# Reading an antibody interface with a rubrerythrin domain

The target is a rubrerythrin diiron-binding domain-containing protein from Anaeromicrobium, possibly just one domain of it: MKNEDILKDLLGTKTENQRMYNEFMIKSRNPELRKLFLDLRDDEMRYISELQQKIEKLEAKPNILSHVFSTRLNN

The starting antibody Fv is: VH: QVQLQQSGPGLVKPSQTLSLTCTVAGGSVSSIFSSWSWIRQPAGKGLEWIGRIFSEELTSYNPSLKSRVTISVDTSKNQFSLRLSSVTAEDTAVYYCARADFDHKSRRLLMDVWGKGTTVTVSS VL: AIRMTQSPSSLSASVGDRVTITCQASQDIQKYLNWYQQKPGKAPKLLIYVASNLYTGVPSRFSGSGFGTDFTFTISSLQPEDIATYYCQQGNFFPATFGQGTKLEIK

Structure prediction before any mutation:
């Protein structure tokens, strides 16, 4: 399993967490509980942003050998 | 200070609904930052988190059980309850209720107070 | 769901020994790992939360550390009352998931 595949799976997991906290924040009537869910959602969003940057860096590093091999096979 | 007292039948027939209740003592089920969870443990095996509810009836359920689980709060009795429908022998376990005193910096998904457990056998 | 793997599954140690149990998460859970003690026939008790914080009333011989996917639980000097099964549990993602447990026995 490639490193970016592991990070993309984690990104999906954290995105589900963020969506859940956002839903709880919207539905909460008590301001203190809403603040808790907002903070938890924002923590997830920061982590998601860091994951996205890592994935972008990994996807920007092509496997030059793999590209050369694939081109020769396809003619 | 907070104590959890469990009640409910220990024997349930297959295809019926398992129904358990947890009474909160020394605290309130309506406590704003508390969440109320159910966890189960088959004999000689590990722990499985079933789901939880906040006082405003916000719920989250384990996807493995989601279609069969309902957790509810009864503020008049200071209780929260588990219903698990369509039970099979695989649902035989000790069932625990638990509280999480929720703090966004230190106490995400954790259980700091536990009931004593209710042994539930699903058998003909 | 995030898988939690504990090592070892069981161990025997003598009173006074240093005991180490490890827990590995299938995905990065940051610091959001908790440790529980379950004595035979009893409910679990929270010992350590958020990787390294002792819960109220827990003896200082218990400690925890780790970040990301690899976590360690230590008893610095094993006592007779520490006979139990120990569980790690991740709290970073729903659903909360537990390790399979480590059964600790006294020689």
């Amino acid at each position: 399993m490639k490193n970016e595949d592991i990070l993309k799976d984690l990104l999906g997991t954290k995105t589900e967490n963020q969506r859940m906290y956002n839903e709880f924040m919207i539905k909460s009537r008590n301001p203190e509980l809403r603040k808790l869910f907002l903070d938890l959602r924002d923590d997830e969003m920061r982590y998601i942003s860091e994951l996205q940057q890592k994935i972008e860096k990994l996807e920007a590093k092509p496997n030059i050998l793999s590209h050369v091999f694939s081109t020769r096979l396809n003619n | 200070q907070v104590q959890l007292q469990q009640s409910g039948p220990g024997l349930v027939k297959p295809s019926q609904t398992l129904s358990l209740t947890c009474t909160v003592a020394g605290g309130s089920v309506s406590s704003i930052f508390s969440s109320w969870s159910w966890i189960r443990q088959p004999a000689g095996k590990g722990l499985e988190w079933i789901g939880r509810i906040f006082s405003e009836e916000l719920t989250s359920y384990n996807p493995s059980l989601k279609s069969r689980v309902t957790i509810s709060v009864d503020t008049s009795k200071n209780q929260f309850s588990l219903r698990l429908s369509s039970v099979t022998a695989e649902d035989t376990a000790v069932y625990y209720c638990a509280r999480a005193d929720f703090d966004h910096k230190s106490r995400r998904l954790l259980m700091d107070v536990w009931g004593k457990g209710t042994t539930v056998t699903v058998s003909s | 769901a995030i898988r939690m793997t504990q090592s070892p599954s069981s161990l025997s140690a003598s009173v006074g020994d240093r005991v180490t149990i490890t827990c590995q998460a299938s995905q990065d859970i940051q610091k959001y790992l908790n440790w529980y003690q379950q004595k035979p026939g009893k409910a679990p008790k929270l010992l350590i939360y958020v990787a390294s914080n002792l819960y109220t009333g827990v003896p200082s011989r218990f400690s925890g550390s780790g970040f990301g996917t690899d976590f360690t639980f230590t008893i610095s000097s094993l006592q007779p009352e520490d006979i139990a099964t120990y569980y790690c549990q991740q709290g970073n993602f729903f659903p909360a998931t537990f390790g399979q447990g480590t059964k600790l026995e006294i020689k």

The site is mostly helical, spanning Asp9 to Tyr47 and including a loop at Ser28, Arg29 and Asn30. Antibody residues are marked heavy or light and numbered sequentially along each chain; unmarked residues belong to the target. All structures and binding effects here are model predictions, and experiments might disagree. Each candidate is built on the incumbent, the best design so far, and compared with it.

## Heavy CDR-H2 and the light-chain loops

What happens with heavy E56L/light F94K?

Result: Predicted affinity is far lower, and the candidate has no reliable pose. In the incumbent, heavy Glu56 hydrogen-bonds to the backbone of Arg29 and Asn30, which a leucine side chain cannot do. Light Phe94 rests on Met20, a nonpolar partner that may suit lysine poorly.

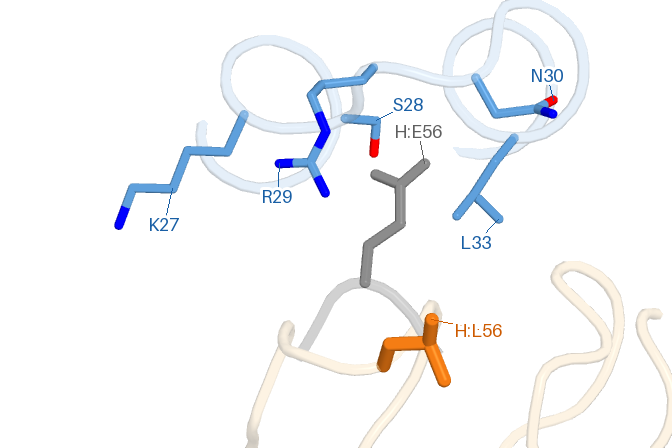
Heavy E56L overlaid on the earlier pose near Arg29 and Asn30, with the old side chain gray, the new orange and target residues blue. Dashes in these pictures mark polar contacts in a single prediction; some don't hold up in repeat predictions, and the text doesn't count them.

How does heavy L58E/light Q27K fare?

Result: It is predicted to bind far worse, with an uncertain pose. Heavy Leu58 packs against Phe24, Lys27 and Phe37, so glutamate may put a charge in oily surroundings. Lysine could also disturb the hydrogen bond from light Gln27 to Thr13.

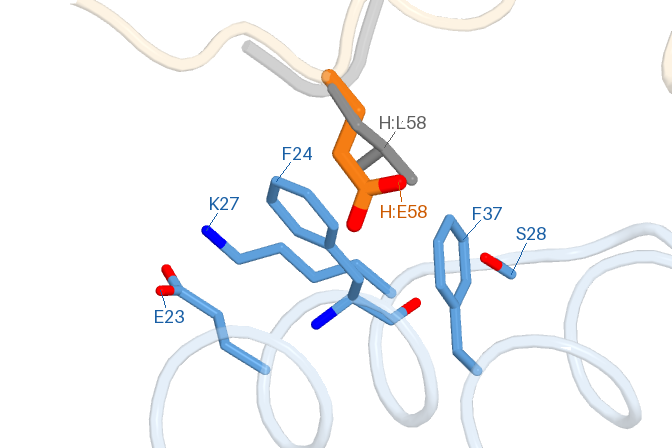
Heavy L58E overlaid on the earlier pose beside Phe24, Lys27 and Phe37.

What about heavy F54L/light Q30Y?

Result: Predicted affinity drops sharply, and no pose is dependable. Leucine may underfill the space heavy Phe54 occupies against Phe24, Leu33 and Phe37. Tyrosine may be awkward where light Gln30 bonds to Lys14 and touches Tyr47.

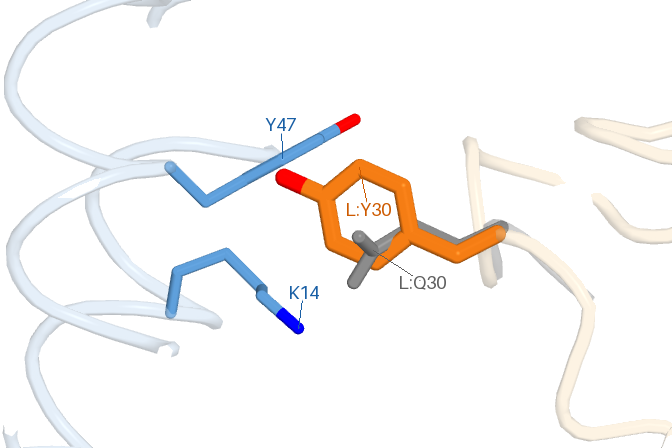
Light Q30Y overlaid on the earlier pose near Lys14 and Tyr47.

## Heavy CDR-H3 and its neighbors

What follows from heavy H104N/light N92Y?

Result: The candidate is predicted to bind worse, and its placement is unclear. Heavy His104 lies against Leu36 and Asp39, while light Asn92 hydrogen-bonds to Lys14 and Asn17. A tyrosine ring might crowd that polar spot.

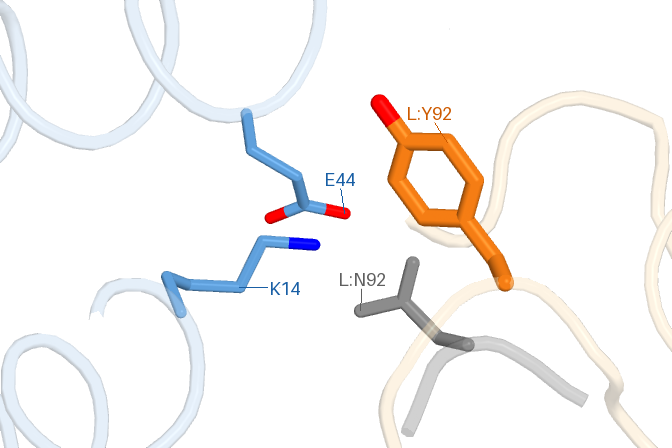
Light N92Y with Lys14 and Glu44.

And heavy F33Y/H104R?

Result: Predicted affinity is higher, making this the incumbent. Heavy Phe33 packed against Glu32, Leu33 and Leu36, yet tyrosine only grazes Glu32, and heavy Arg104 has no lasting contact. Heavy Arg107 gains a salt bridge to Asp43 as heavy Arg108 loses one. These contacts do not readily explain the gain.

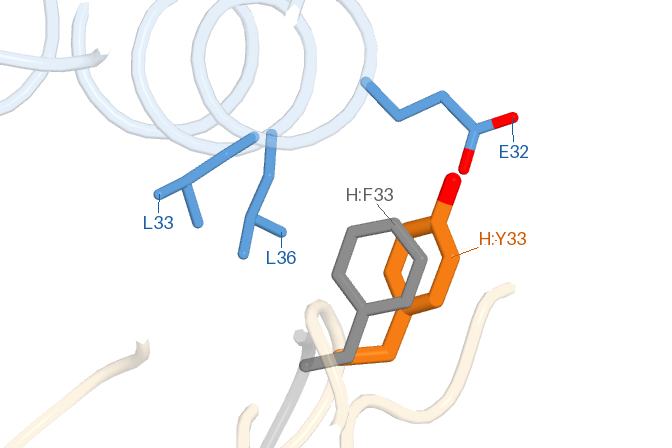
Heavy F33Y with Glu32, Leu33 and Leu36.

What does heavy R107K/light D28N do?

Result: It is predicted to bind worse. Heavy Arg107 forms salt bridges with Asp39 and Asp43, whereas lysine merely touches Asp43, suggesting that arginine's broad guanidinium group offers more than charge. Light residue 28 skims Leu10 and Tyr47 either way.

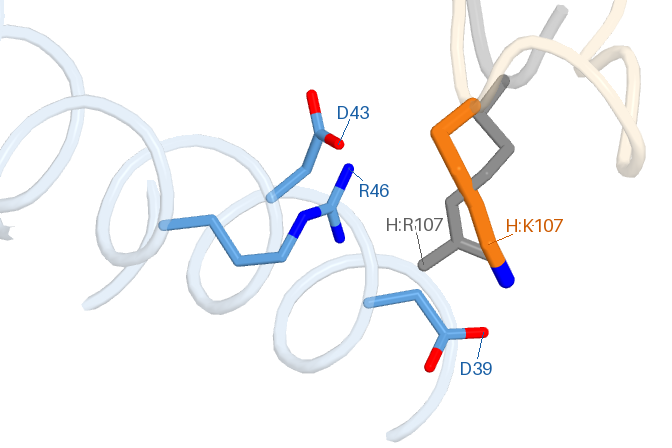
Heavy R107K with Asp39, Asp43 and Arg46.

## Around Met20 and Phe24

Where does heavy S60Y/light N92Q lead?

Result: Predicted affinity is much lower. Heavy Tyr60 packs on Met20, which serine only brushed. Light Gln92 keeps its bonds to Lys14 and reaches Tyr47, but loses the backbone bond to Asn17. The larger side chains may shift the fit unfavorably.

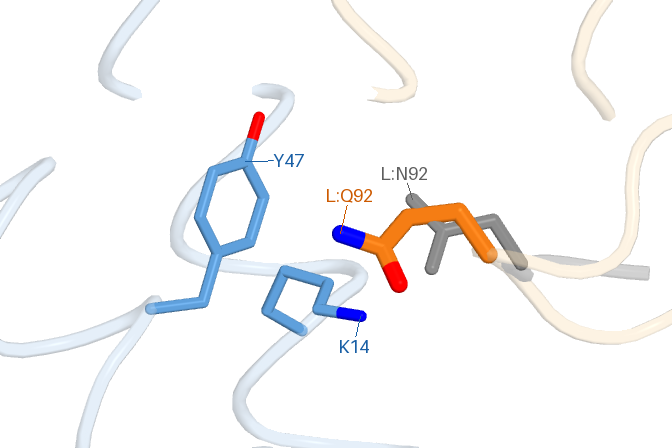
Light N92Q with Lys14 and Tyr47.

How about heavy Y33S/S60R?

Result: This candidate is predicted to bind far worse. Heavy Arg60 adds packing on Met20 and Phe24 and a salt bridge to Glu23, while heavy Ser33 loses a faint contact with Glu32. The contacts leave so large a loss unexplained.

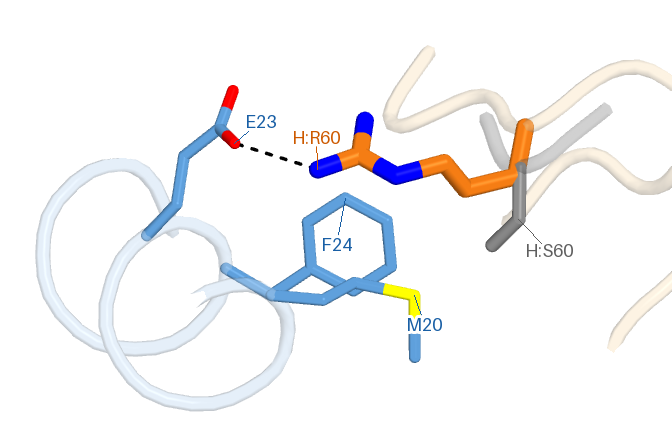
Heavy S60R with Met20, Glu23 and Phe24.

What comes of heavy Y33K/R52Y?

Result: A steep fall in predicted affinity. Heavy Lys33 still grazes Glu32, and heavy Tyr52 packs on Phe24 where arginine skimmed Met20 and Tyr21. Meanwhile, heavy Ile32 and heavy Glu56 lose Leu33, and heavy Leu58 loses Phe37, so the new contact may come at the expense of established packing.

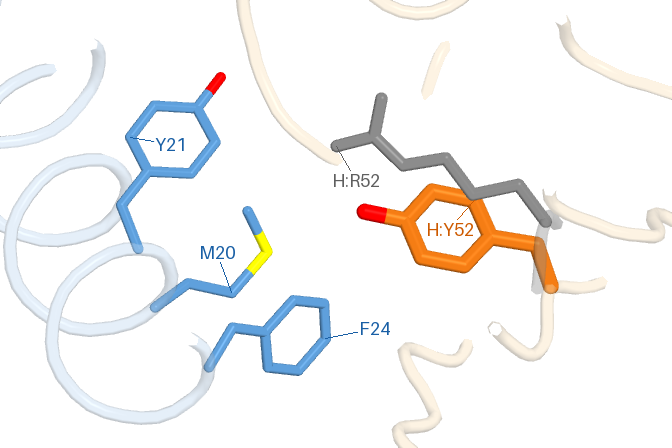
Heavy R52Y with Met20, Tyr21 and Phe24.

## Beside Leu33 and Phe37

What is the effect of heavy S55L/light Q27S?

Result: It is predicted to bind much worse, without a trustworthy pose. Heavy Ser55 just reaches Leu33, and light Gln27 brushes Asp9, Leu10 and Thr13. Leucine might crowd the first spot, or serine fall short at the second.

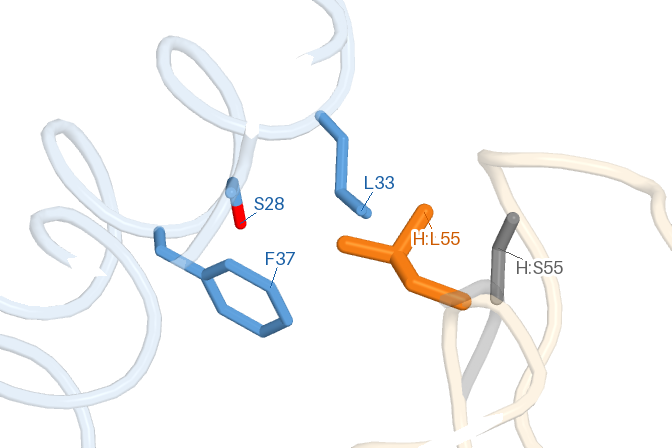
Heavy S55L overlaid on the earlier pose near Ser28, Leu33 and Phe37.

How does heavy F54L/S55G compare?

Result: Predicted affinity is far lower, and the pose is unresolved. The mutations remove the ring against Phe24 and Phe37 and the small side chain beside Leu33. Both candidates carrying heavy F54L fare badly, which points to the ring without isolating it.

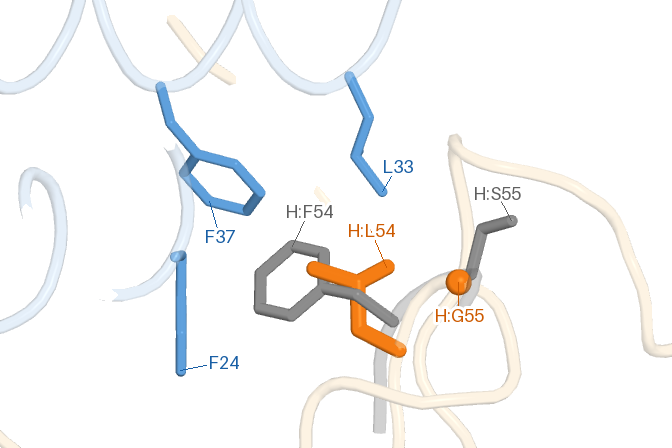
Heavy F54L/S55G with Phe24, Leu33 and Phe37.

## From Asp43 to the helix around Lys14

What happens with heavy R107H/light Q30N?

Result: The candidate is predicted to bind far worse and cannot be placed with confidence. Histidine, shorter and mostly neutral, is unlikely to reproduce heavy Arg107's salt bridges. Asparagine may also fall short of Tyr47, which light Gln30 touches.

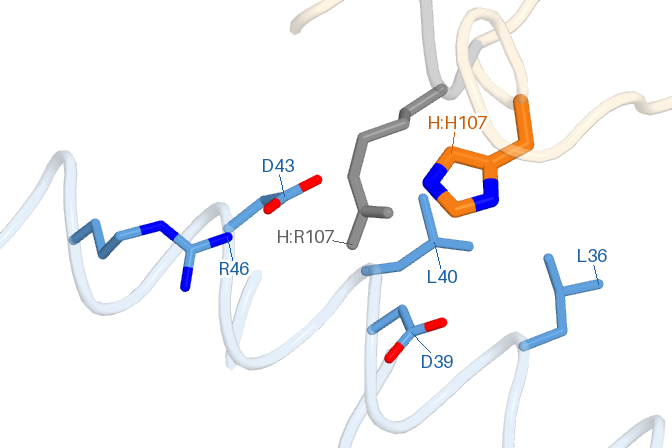
Heavy R107H with Asp39, Asp43 and Arg46.

And light D28N/F94Y?

Result: Predicted affinity is lower. Light residue 28 keeps its faint contacts, but light Tyr94 loses phenylalanine's packing on Met20 and its backbone bond to Asn17. The added hydroxyl may displace the ring.

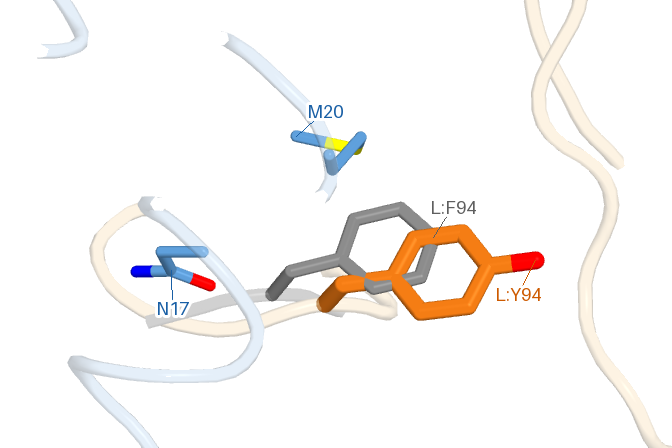
Light F94Y with Asn17 and Met20.

What does heavy F102Y/light F93V bring?

Result: It is predicted to bind better and becomes the incumbent. Heavy Tyr102 keeps Leu36 and adds Leu40. Light Val93 gives up Leu10 but retains Thr13 and Lys14, while heavy Ser55 settles against Leu33 and heavy Arg108 regains Asp43. Either mutation could be improving the fit.

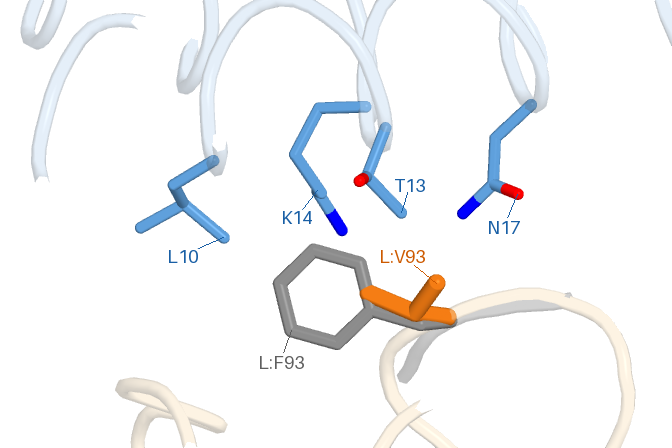
Light F93V with Leu10, Thr13, Lys14 and Asn17.

How does heavy S60N/light N92S do?

Result: Predicted affinity rises, and both mutations carry forward. Heavy Asn60 packs on Met20 and Phe24, which serine hardly reached. Light Ser92 preserves the hydrogen bonds to Lys14 and Asn17 with less bulk. That may help the loops settle, since heavy Arg108 also gains a salt bridge to Glu44 and light Gln27 a bond to Thr13.

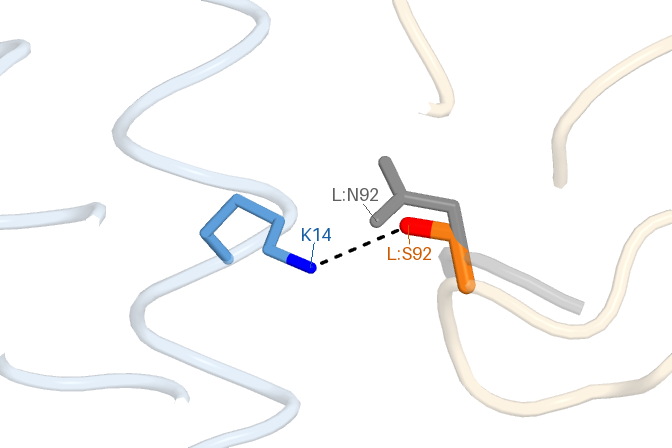
Light N92S with Lys14.

## Heavy CDR-H1 at Glu32 and Leu33

What about heavy I32T/Y102D?

Result: It is predicted to bind worse. Heavy Thr32 keeps isoleucine's contacts with Glu32 and Leu33, but heavy Asp102 loses Leu40 and hardly reaches Leu36. Heavy Arg107 also lets go of Asp43. A short acid probably suits these leucines poorly.

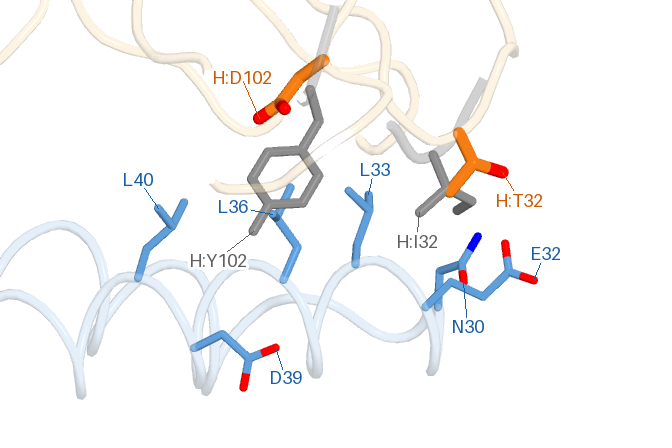
Heavy I32T/Y102D with Glu32, Leu33, Leu36 and Leu40.

What follows from heavy I32N/light S92T?

Result: Predicted affinity falls. Heavy Asn32 retains its packing and adds a hydrogen bond to Asn30, and light Thr92 keeps serine's bonds. The cost may lie elsewhere, as heavy Arg108 loses Glu44 and light Gln27 loses its bond to Thr13.

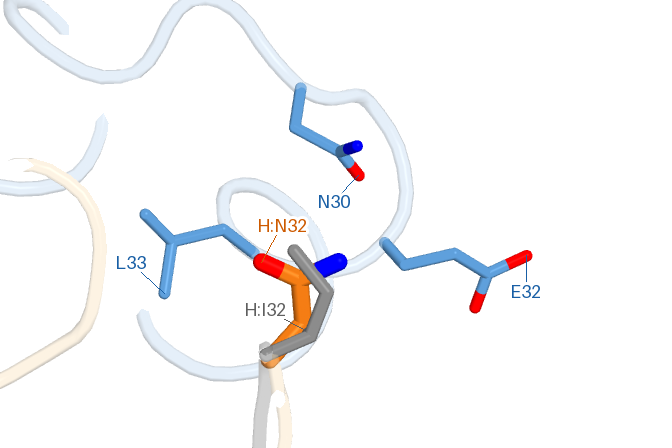
Heavy I32N with Asn30, Glu32 and Leu33.

How does heavy I32F/R107Y fare?

Result: The candidate is predicted to bind far worse. Heavy Phe32 touches Asn30 instead of Glu32 and Leu33, and heavy Tyr107 trades the Asp43 salt bridge for packing on Leu40. Heavy Ser55 also loses Leu33. The rings seem poor substitutes for the contacts they replace.

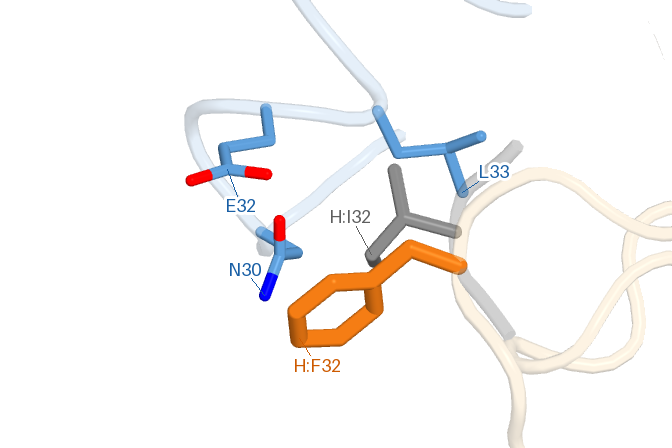
Heavy I32F with Asn30, Glu32 and Leu33.

## What the target wants

The best design carries heavy F33Y/S60N/F102Y/H104R and light N92S/F93V. It has a confidently modelled interface and is predicted to bind far better than the start: VH: QVQLQQSGPGLVKPSQTLSLTCTVAGGSVSSIYSSWSWIRQPAGKGLEWIGRIFSEELTNYNPSLKSRVTISVDTSKNQFSLRLSSVTAEDTAVYYCARADYDRKSRRLLMDVWGKGTTVTVSS VL: AIRMTQSPSSLSASVGDRVTITCQASQDIQKYLNWYQQKPGKAPKLLIYVASNLYTGVPSRFSGSGFGTDFTFTISSLQPEDIATYYCQQGSVFPATFGQGTKLEIK

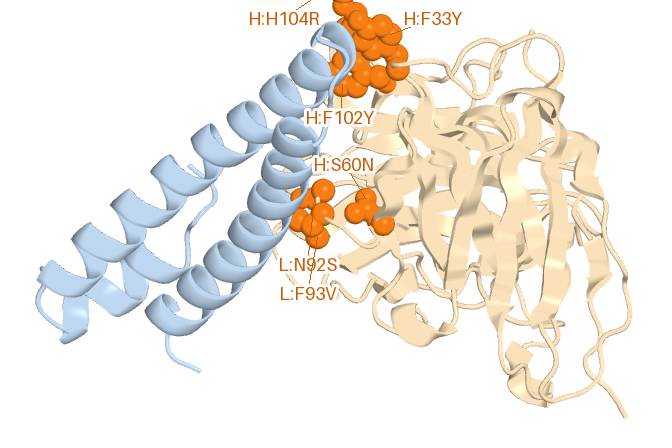
The final complex, with the target pale blue, the binder pale orange and side chains changed from the start as orange spheres.

Every candidate pairs two mutations, so preferences at single positions remain inferences. The predictions favor covering the target's hydrophobic face with heavy Phe54 and heavy Leu58 on Phe24 and Phe37, heavy Ile32 on Leu33, an aromatic heavy residue 102 on Leu36 and Leu40, and light Phe94 on Met20. They also favor tyrosine at heavy 33, although it hardly touches the target.

Around that face, they favor heavy Glu56 bonding to the loop backbone, and arginines at heavy 107 and 108 facing Asp43 and Glu44. Compact side chains suit heavy Ser55, heavy Asn60, light Ser92 and light Val93, while light Gln27 and light Gln30 reach Thr13 and Tyr47.

The changes to avoid, by these predictions, are charges at heavy 58 or 102 or light 94, bulky residues at heavy 60 or light 92, and the tested replacements for heavy Ile32, Phe54 and Arg107. A new contact alone is a poor guide, since several candidates gain one while predicted affinity falls.